# Side-chain replacements in a minibinder against a DUF1840 protein

The target, a bacterial DUF1840 domain-containing protein: MLVTFSCDVYPNTTYFGDIAQTLLKMMGKRGNVPGAILAKDVPIALEQLQSALEKQKTQSSVNSDDETDAGQKHWKEKPVPLAHRALPLIELLTAAAKANCNVMWDRN

The starting minibinder, 66 residues long: QFFVDIDKAKDGYIVVIEDKNGNFAIYYFDKNTGEFTFLRKSPKFSESMSDKEADEFLQLIRIYLQ

Predicted starting complex, target first:
């Protein structure tokens, strides 16, 4: 399932449904699709998303084995950080907050 | 048949009405004024529920939310 976020002032941003629901929960929503955030609530949702992403990044950094057991030189493909994947949504929410417009999401 | 999802907002509720095919309409209910505001409708939702039927359905939802 693909989920598209939209507002009147920024290009649409699409995610896989599991990622979209994770980001919605970080924004303080239940993760149901379709849905909306009223314009006056967008700044709060953006702040909550950014705060949740920062907490996840800090917790991952603390648990990271970046010294990685030098005796186990195993090449592993790193997953793309959720904070990096969230950048387009952060930009959309930022634009919507500045323009005071609603944000909506639905299934493709 | 229609499904209704009600999600919390600061001063009211986001109300989603959805038909069996995934067509939807989204409204905002302001609990301070008791008024609905139309936000969005998928292209084919009116084929399942006319504007008049939607207004009548919102009156019922309003009674429930008040």
């Amino acid at each position: 399932m693909l989920v598209t976020f939209s507002c009147d002032v920024y290009p649409n941003t699409t995610y896989f449904g599991d990622i979209a629901q994770t980001l919605l929960k970080m924004m303080g929503k239940r993760g149901n699709v379709p849905g909306a955030i009223l314009a006056k609530d967008v700044p709060i949702a953006l702040e909550q998303l950014q705060s949740a992403l920062e907490k996840q990044k800090t917790q991952s950094s603390v648990n990271s084995d970046d010294e990685t057991d030098a005796g186990q030189k195993h090449w592993k493909e790193k997953p793309v950080p959720l904070a990096h994947r969230a950048l387009p949504l952060i930009e959309l929410l930022t634009a919507a907050a500045k323009a005071n417009c609603n944000v909506m999401w639905d299934r493709n | 048949q229609f499904f209704v999802d009600i999600d919390k907002a600061k001063d009211g509720y986001i109300v989603v009405i959805e038909d069996k095919n995934g067509n939807f309409a989204i409204y905002y209910f302001d609990k301070n004024t008791g008024e609905f505001t139309f936000l969005r409708k998928s292209p084919k939702f009116s084929e399942s529920m006319s504007d008049k039927e939607a207004d009548e359905f919102l009156q019922l939802i309003r009674i429930y939310l008040q």

The target site combines a largely nonpolar patch (Pro34, Gly35, Ala36, Leu38, Met104) with charged residues, including Lys29, Arg30, Lys40, Asp41, Asp106 and Arg107. The binder meets it with four strands and a loop.

All structures and binding effects here are computed, not measured. Each step makes one replacement in the parent sequence, the best design so far.

## Step 1: Arg40Glu

Q: Binder Arg40, on strand 4, hydrogen-bonds to target Ser6, rests on Met104 and forms a salt bridge with Asp106. Does predicted binding survive Arg40Glu intact?

A: No, it weakens greatly. No reliable bound arrangement emerges, possibly because glutamate brings a negative charge close to target Asp106.

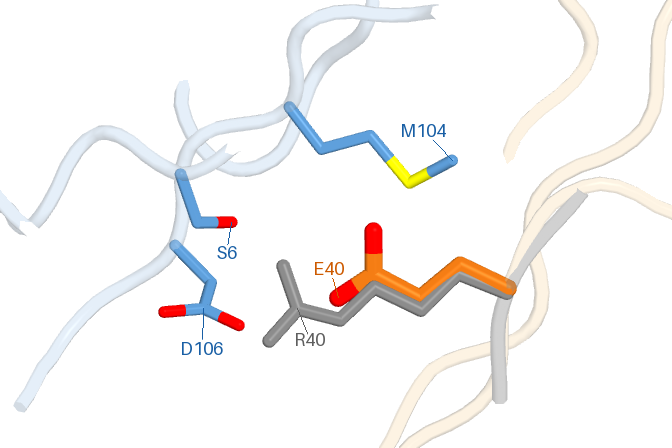
Arg40Glu overlaid on the parent's pose, with the old side chain gray, the new one orange, and target Ser6, Met104 and Asp106 blue. The close-ups each come from a single predicted structure, whose polar contacts are dashed; the text goes by what most predictions agree on, which may be fewer bonds.

## Step 2: Asp5Ser

Q: On strand 1, binder Asp5 pairs with target Arg30 and both touches and hydrogen-bonds to Asn32. Would you keep Asp5Ser or drop it?

A: Drop it; predicted binding suffers. Serine only grazes Asn32, and binder Asp7 also loses its salt bridge to Arg30. Those losses seem to outweigh a new contact between binder Ile14 and target Leu38.

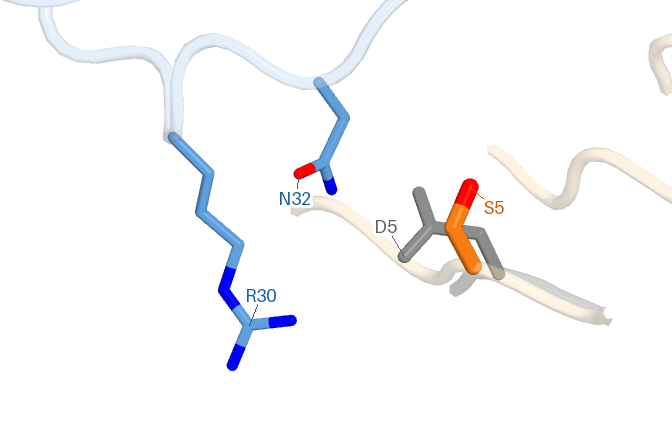
Asp5Ser beside target Arg30 and Asn32.

## Step 3: Phe24Tyr

Q: Binder Phe24, on strand 3, lies against target Pro34 and Asp106. True or false: Phe24Tyr would boost predicted affinity.

A: True, it rises greatly, and this variant becomes the parent sequence. Tyrosine keeps both contacts and adds a hydrogen bond to Asp106. Its hydroxyl probably gives the carboxylate a partner at no cost to ring packing.

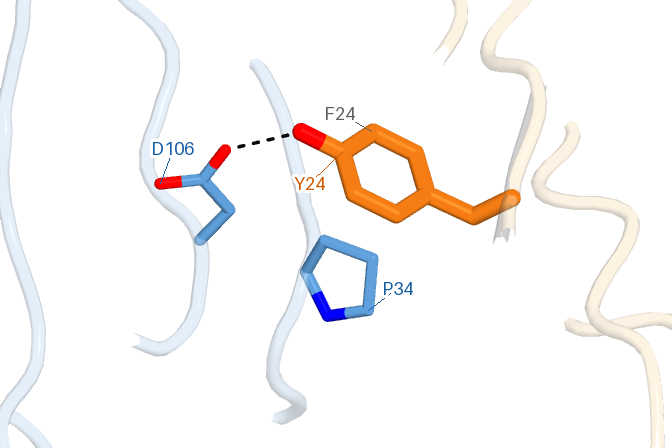
Phe24Tyr beside target Pro34 and Asp106.

## Step 4: Asp7Lys

Q: Binder Asp7, on strand 1, forms salt bridges with target Lys29 and Arg30 and leans on the latter. Should Asp7Lys bind worse than the parent sequence?

A: Yes, it is predicted to bind far worse, with no dependable placement on the target. Lysine likely turns attraction to these basic residues into repulsion.

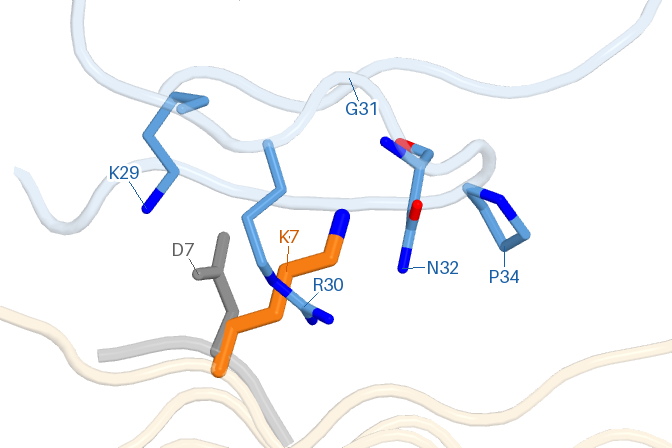
Asp7Lys overlaid on the parent's pose, near target Lys29, Arg30 and Asn32.

## Step 5: Leu39Phe

Q: Binder Leu39, on strand 4, touches target Leu38 and Met104. Does binding come through Leu39Phe intact?

A: No, predicted binding falls sharply, and the complex becomes uncertain. Both side chains are hydrophobic, so the ring's size or shape may be the difficulty.

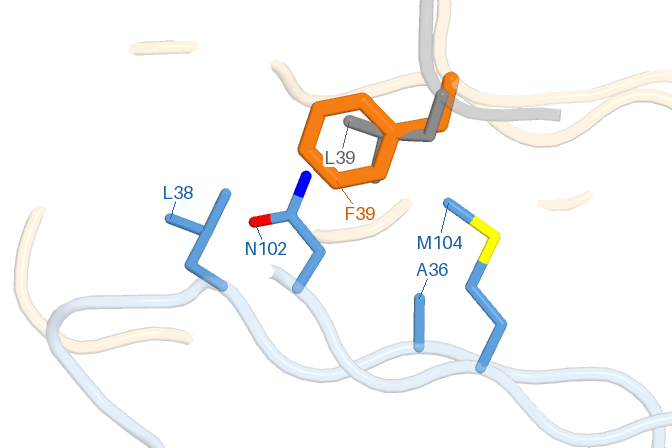
Leu39Phe among target Ala36, Leu38, Asn102 and Met104.

## Step 6: Ile26Ser

Q: Binder Ile26, on strand 3, covers target Gly35. Is Ile26Ser one to keep or drop?

A: Drop it; computed binding suffers badly, and no convincing pose is found. Glycine leaves the target backbone open to close packing, which a small, polar serine probably cannot supply.

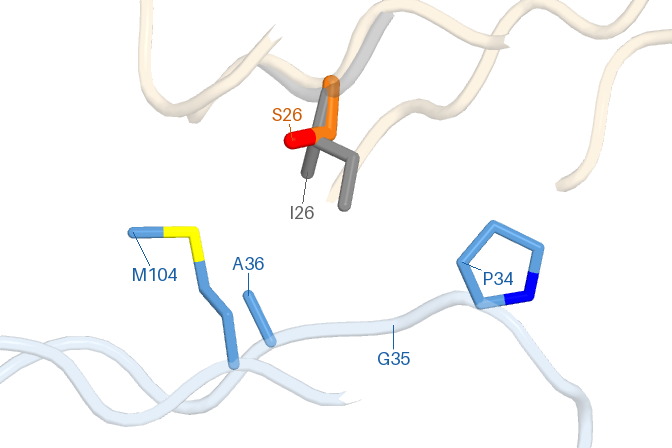
Ile26Ser overlaid on the parent's pose, near target Pro34, Gly35, Ala36 and Met104.

## Step 7: Tyr28Trp

Q: Binder Tyr28, on strand 3, rests against target Leu38. True or false: Tyr28Trp would raise modelled affinity.

A: False; it drops steeply. Tryptophan still reaches Leu38, but the backbone hydrogen bond between binder Lys8 and target Lys29 disappears. The larger ring may push the binder out of alignment.

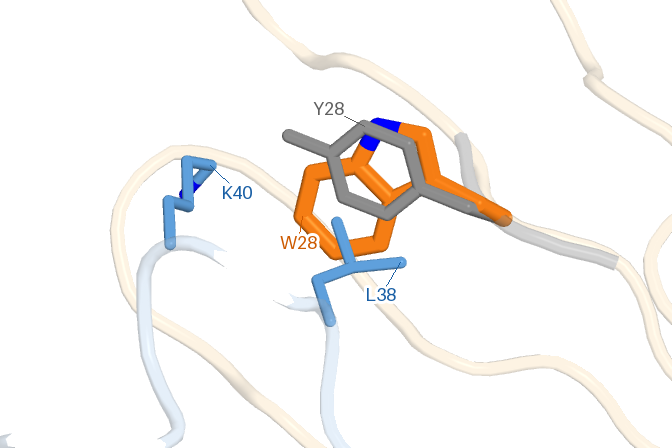
Tyr28Trp beside target Leu38 and Lys40.

## Step 8: Val16Ser

Q: Binder Val16, on strand 2, sits against target Pro34. In choosing designs to keep, should we expect Val16Ser to bind worse than the parent sequence?

A: Yes, the prediction is much worse. Serine hardly reaches Pro34, although binder Ile26 now touches it. The proline ring seems to need a nonpolar partner at binder position 16.

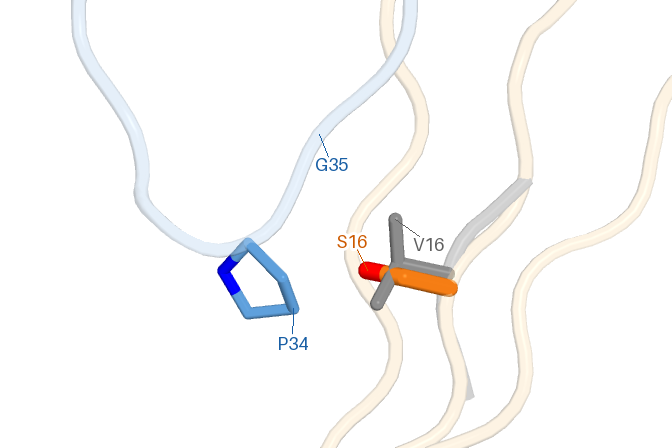
Val16Ser beside target Pro34 and Gly35.

## Step 9: Asp7Thr

Q: Binder Asp7 pairs with target Lys29 and Arg30. Does modelled binding hold up under Asp7Thr?

A: No, it weakens severely, leaving no trustworthy pose. Threonine is neutral, which suggests that losing the carboxylate is costly even without added repulsion.

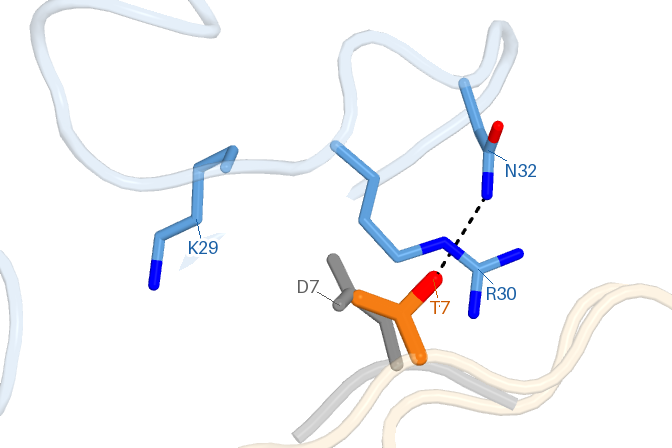
Asp7Thr near target Lys29, Arg30 and Asn32.

## Step 10: Arg40Lys

Q: Binder Arg40 engages target Ser6, Met104 and Asp106. Would you keep or drop Arg40Lys?

A: Either way; predicted binding hardly shifts, and the parent sequence retains arginine. Lysine preserves the Met104 contact and the Asp106 salt bridge, so the lost hydrogen bond to Ser6 appears dispensable.

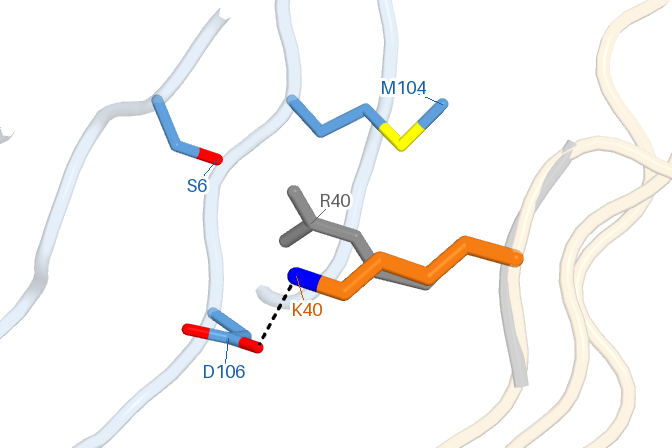
Arg40Lys with target Ser6, Met104 and Asp106.

## Step 11: Lys10Ser

Q: Binder Lys10, in a loop, makes a backbone hydrogen bond to target Asp41. True or false: Lys10Ser would boost computed affinity.

A: True, it goes up, and Ser10 joins Tyr24 in the parent sequence. Serine keeps the backbone bond, adds another hydrogen bond to Asp41 and touches target Lys40, while binder Ala9 meets target Leu38. A short, uncharged side chain may let the loop settle closer beside the positive Lys40.

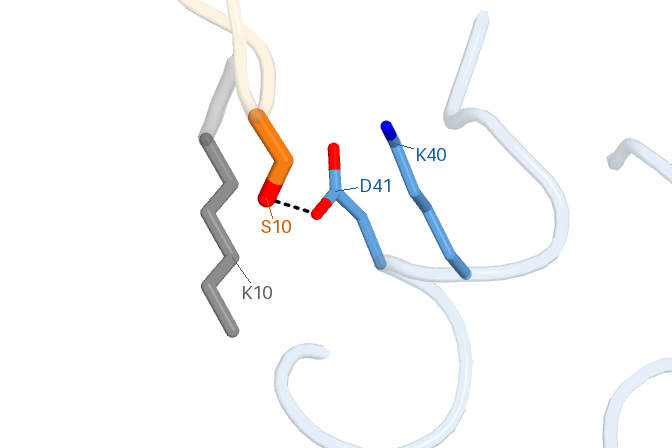
Lys10Ser beside target Lys40 and Asp41.

## Step 12: Val16Asp

Q: Binder Val16 contacts target Pro34. Should Val16Asp bind worse than the new parent sequence?

A: Yes, far worse by prediction. Aspartate still touches Pro34, but burying a charge there is probably costly. Despite some new packing elsewhere, binder Asp7 loses its salt bridge to target Arg30, and binder Ala9 and Ser10 lose their packing against the target.

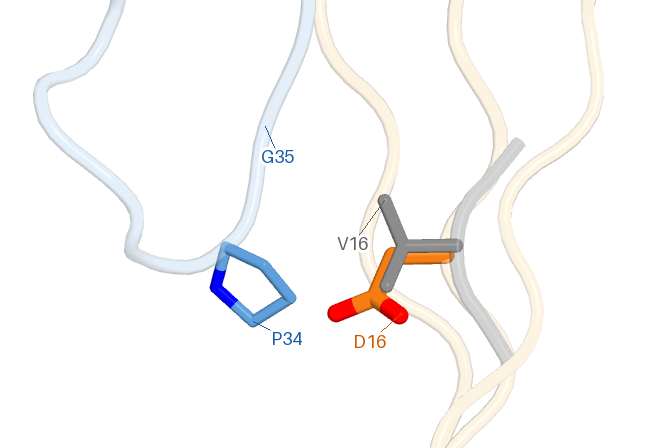
Val16Asp beside target Pro34 and Gly35.

## Step 13: Glu18Ser

Q: Binder Glu18, on strand 2, forms a salt bridge with target Arg107. Does binding survive Glu18Ser intact?

A: No, it is predicted to weaken. Serine makes no lasting target contact. Among other shifts, binder Asp7 trades its salt bridge with target Arg30 for a hydrogen bond to that residue's backbone. Lost charge pairing is the likely cost.

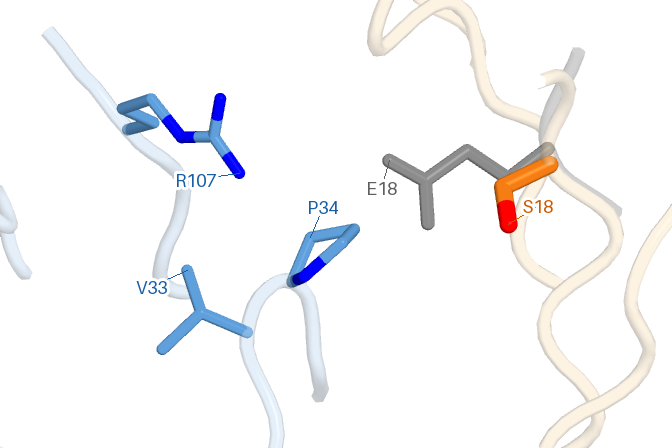
Glu18Ser near target Val33, Pro34 and Arg107.

## Step 14: Ile26Val

Q: Binder Ile26 lies over target Gly35. Would you keep Ile26Val or drop it?

A: Drop it; modelled binding suffers. Valine touches target Met104 instead of Gly35, and packing shifts around binder Asp5 and Asp7. Together with serine's larger penalty, this suggests that both nonpolar character and reach matter here.

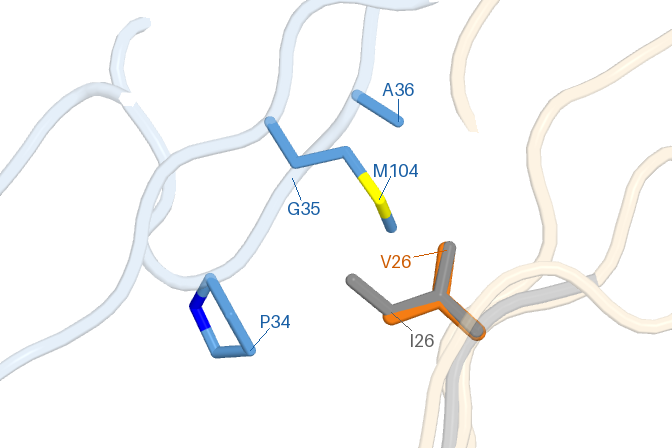
Ile26Val among target Pro34, Gly35, Ala36 and Met104.

## Step 15: Ala9Gly

Q: Binder Ala9, in the loop, touches target Leu38. True or false: Ala9Gly would increase predicted affinity.

A: False; it goes down. Glycine merely brushes target Asp41, while binder Ser10 and Ile14 stop packing against target Lys40 and Leu38, respectively. Removing the methyl group may both uncover Leu38 and loosen the loop.

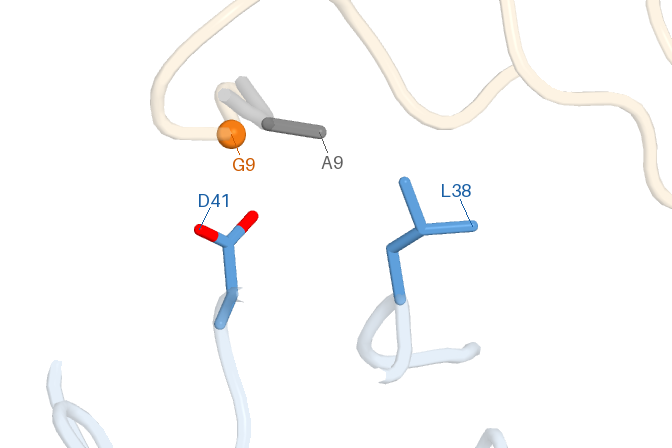
Ala9Gly near target Leu38 and Asp41.

## Step 16: Arg40Phe

Q: Binder Arg40 makes polar contacts with target Ser6 and Asp106 and lies along Met104. Should we expect Arg40Phe to bind worse than the parent sequence?

A: No, predicted binding is about the same, and arginine stays. Phenylalanine gives up the polar contacts but fits against target Ala36, Asn102, Val103 and Met104, and binder Tyr24 and Ile26 gain contacts too. The added packing plausibly makes up for the salt bridge.

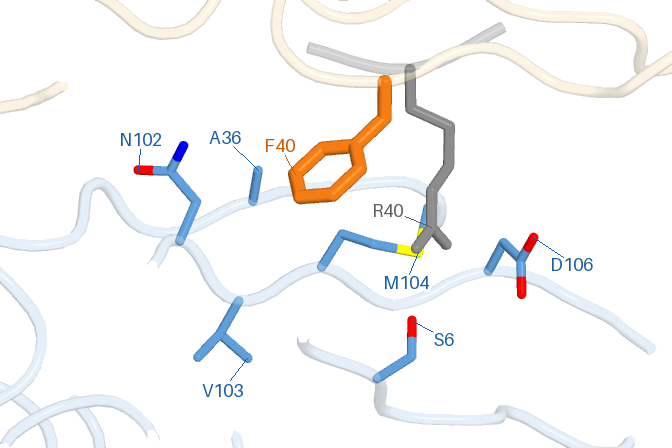
Arg40Phe with target Ser6, Ala36, Asn102, Val103, Met104 and Asp106.

## Step 17: Asp7Trp

Q: Binder Asp7 bridges target Lys29 and Arg30. Does computed binding withstand Asp7Trp?

A: No, it weakens greatly. Tryptophan contacts target Gly35 instead. Binder Ile6 and Lys8 lose their backbone hydrogen bonds to target Arg30 and Lys29, and binder Ile14 leaves target Ala36. Besides removing the charge, the bulky ring apparently pries strand 1 away.

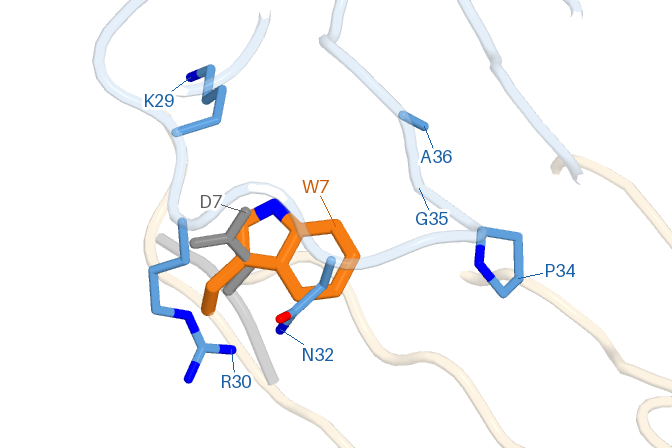
Asp7Trp near target Lys29, Arg30, Gly35 and Ala36.

## Step 18: Asp5Glu

Q: Binder Asp5 pairs with target Arg30 and hydrogen-bonds to Asn32. Would you keep or drop Asp5Glu?

A: Drop it; predicted binding declines. Glutamate keeps the Asn32 bond, but neither it nor binder Asp7 forms a salt bridge with Arg30, and binder Ala9 leaves target Leu38. With the charge unchanged, the extra length probably upsets the geometry.

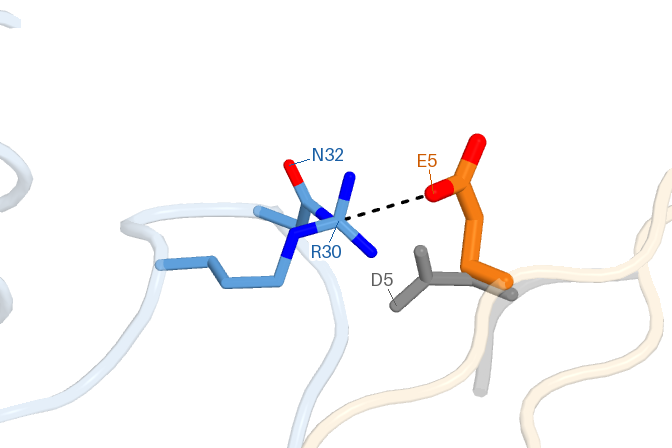
Asp5Glu beside target Arg30 and Asn32.

## The final design

The best design carries Phe24Tyr and Lys10Ser and is predicted to bind far better than the start, with a confidently modelled interface.

Its sequence: QFFVDIDKASDGYIVVIEDKNGNYAIYYFDKNTGEFTFLRKSPKFSESMSDKEADEFLQLIRIYLQ

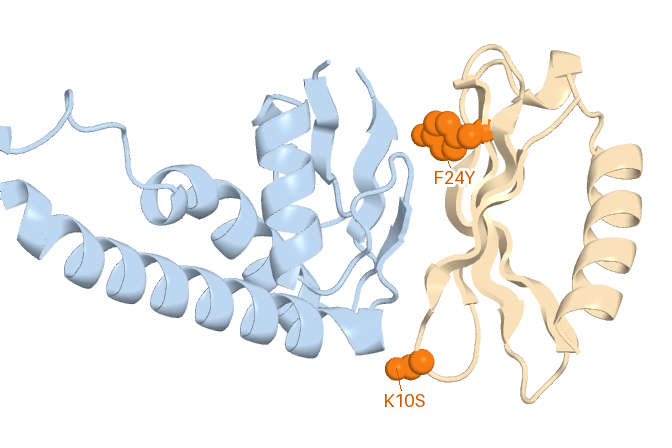
The final complex, with the target pale blue, the binder pale orange, and the Phe24Tyr and Lys10Ser side chains as orange spheres.

## What this target wants from a binder

The predictions favor aspartate at binder positions 5 and 7, facing the target's Lys29–Arg30 loop alongside backbone hydrogen bonds from binder Ile6 and Lys8. They also favor binder Glu18 opposite target Arg107, and hydroxyl-bearing side chains near the target's acids: binder Tyr24 at Asp106 and binder Ser10 at Asp41.

Over the nonpolar patch, they favor the close fit of binder Ala9, Val16, Ile26, Tyr28 and Leu39. Binder position 40 is more tolerant, accepting arginine, lysine or phenylalanine, all of which touch target Met104.

In the binder, the predictions argue against removing the acids at 5, 7 or 18, lengthening Asp5, placing polar residues at 16 or 26, shrinking Ala9 or Ile26, enlarging Tyr28 or Leu39, and putting a negative charge at 40.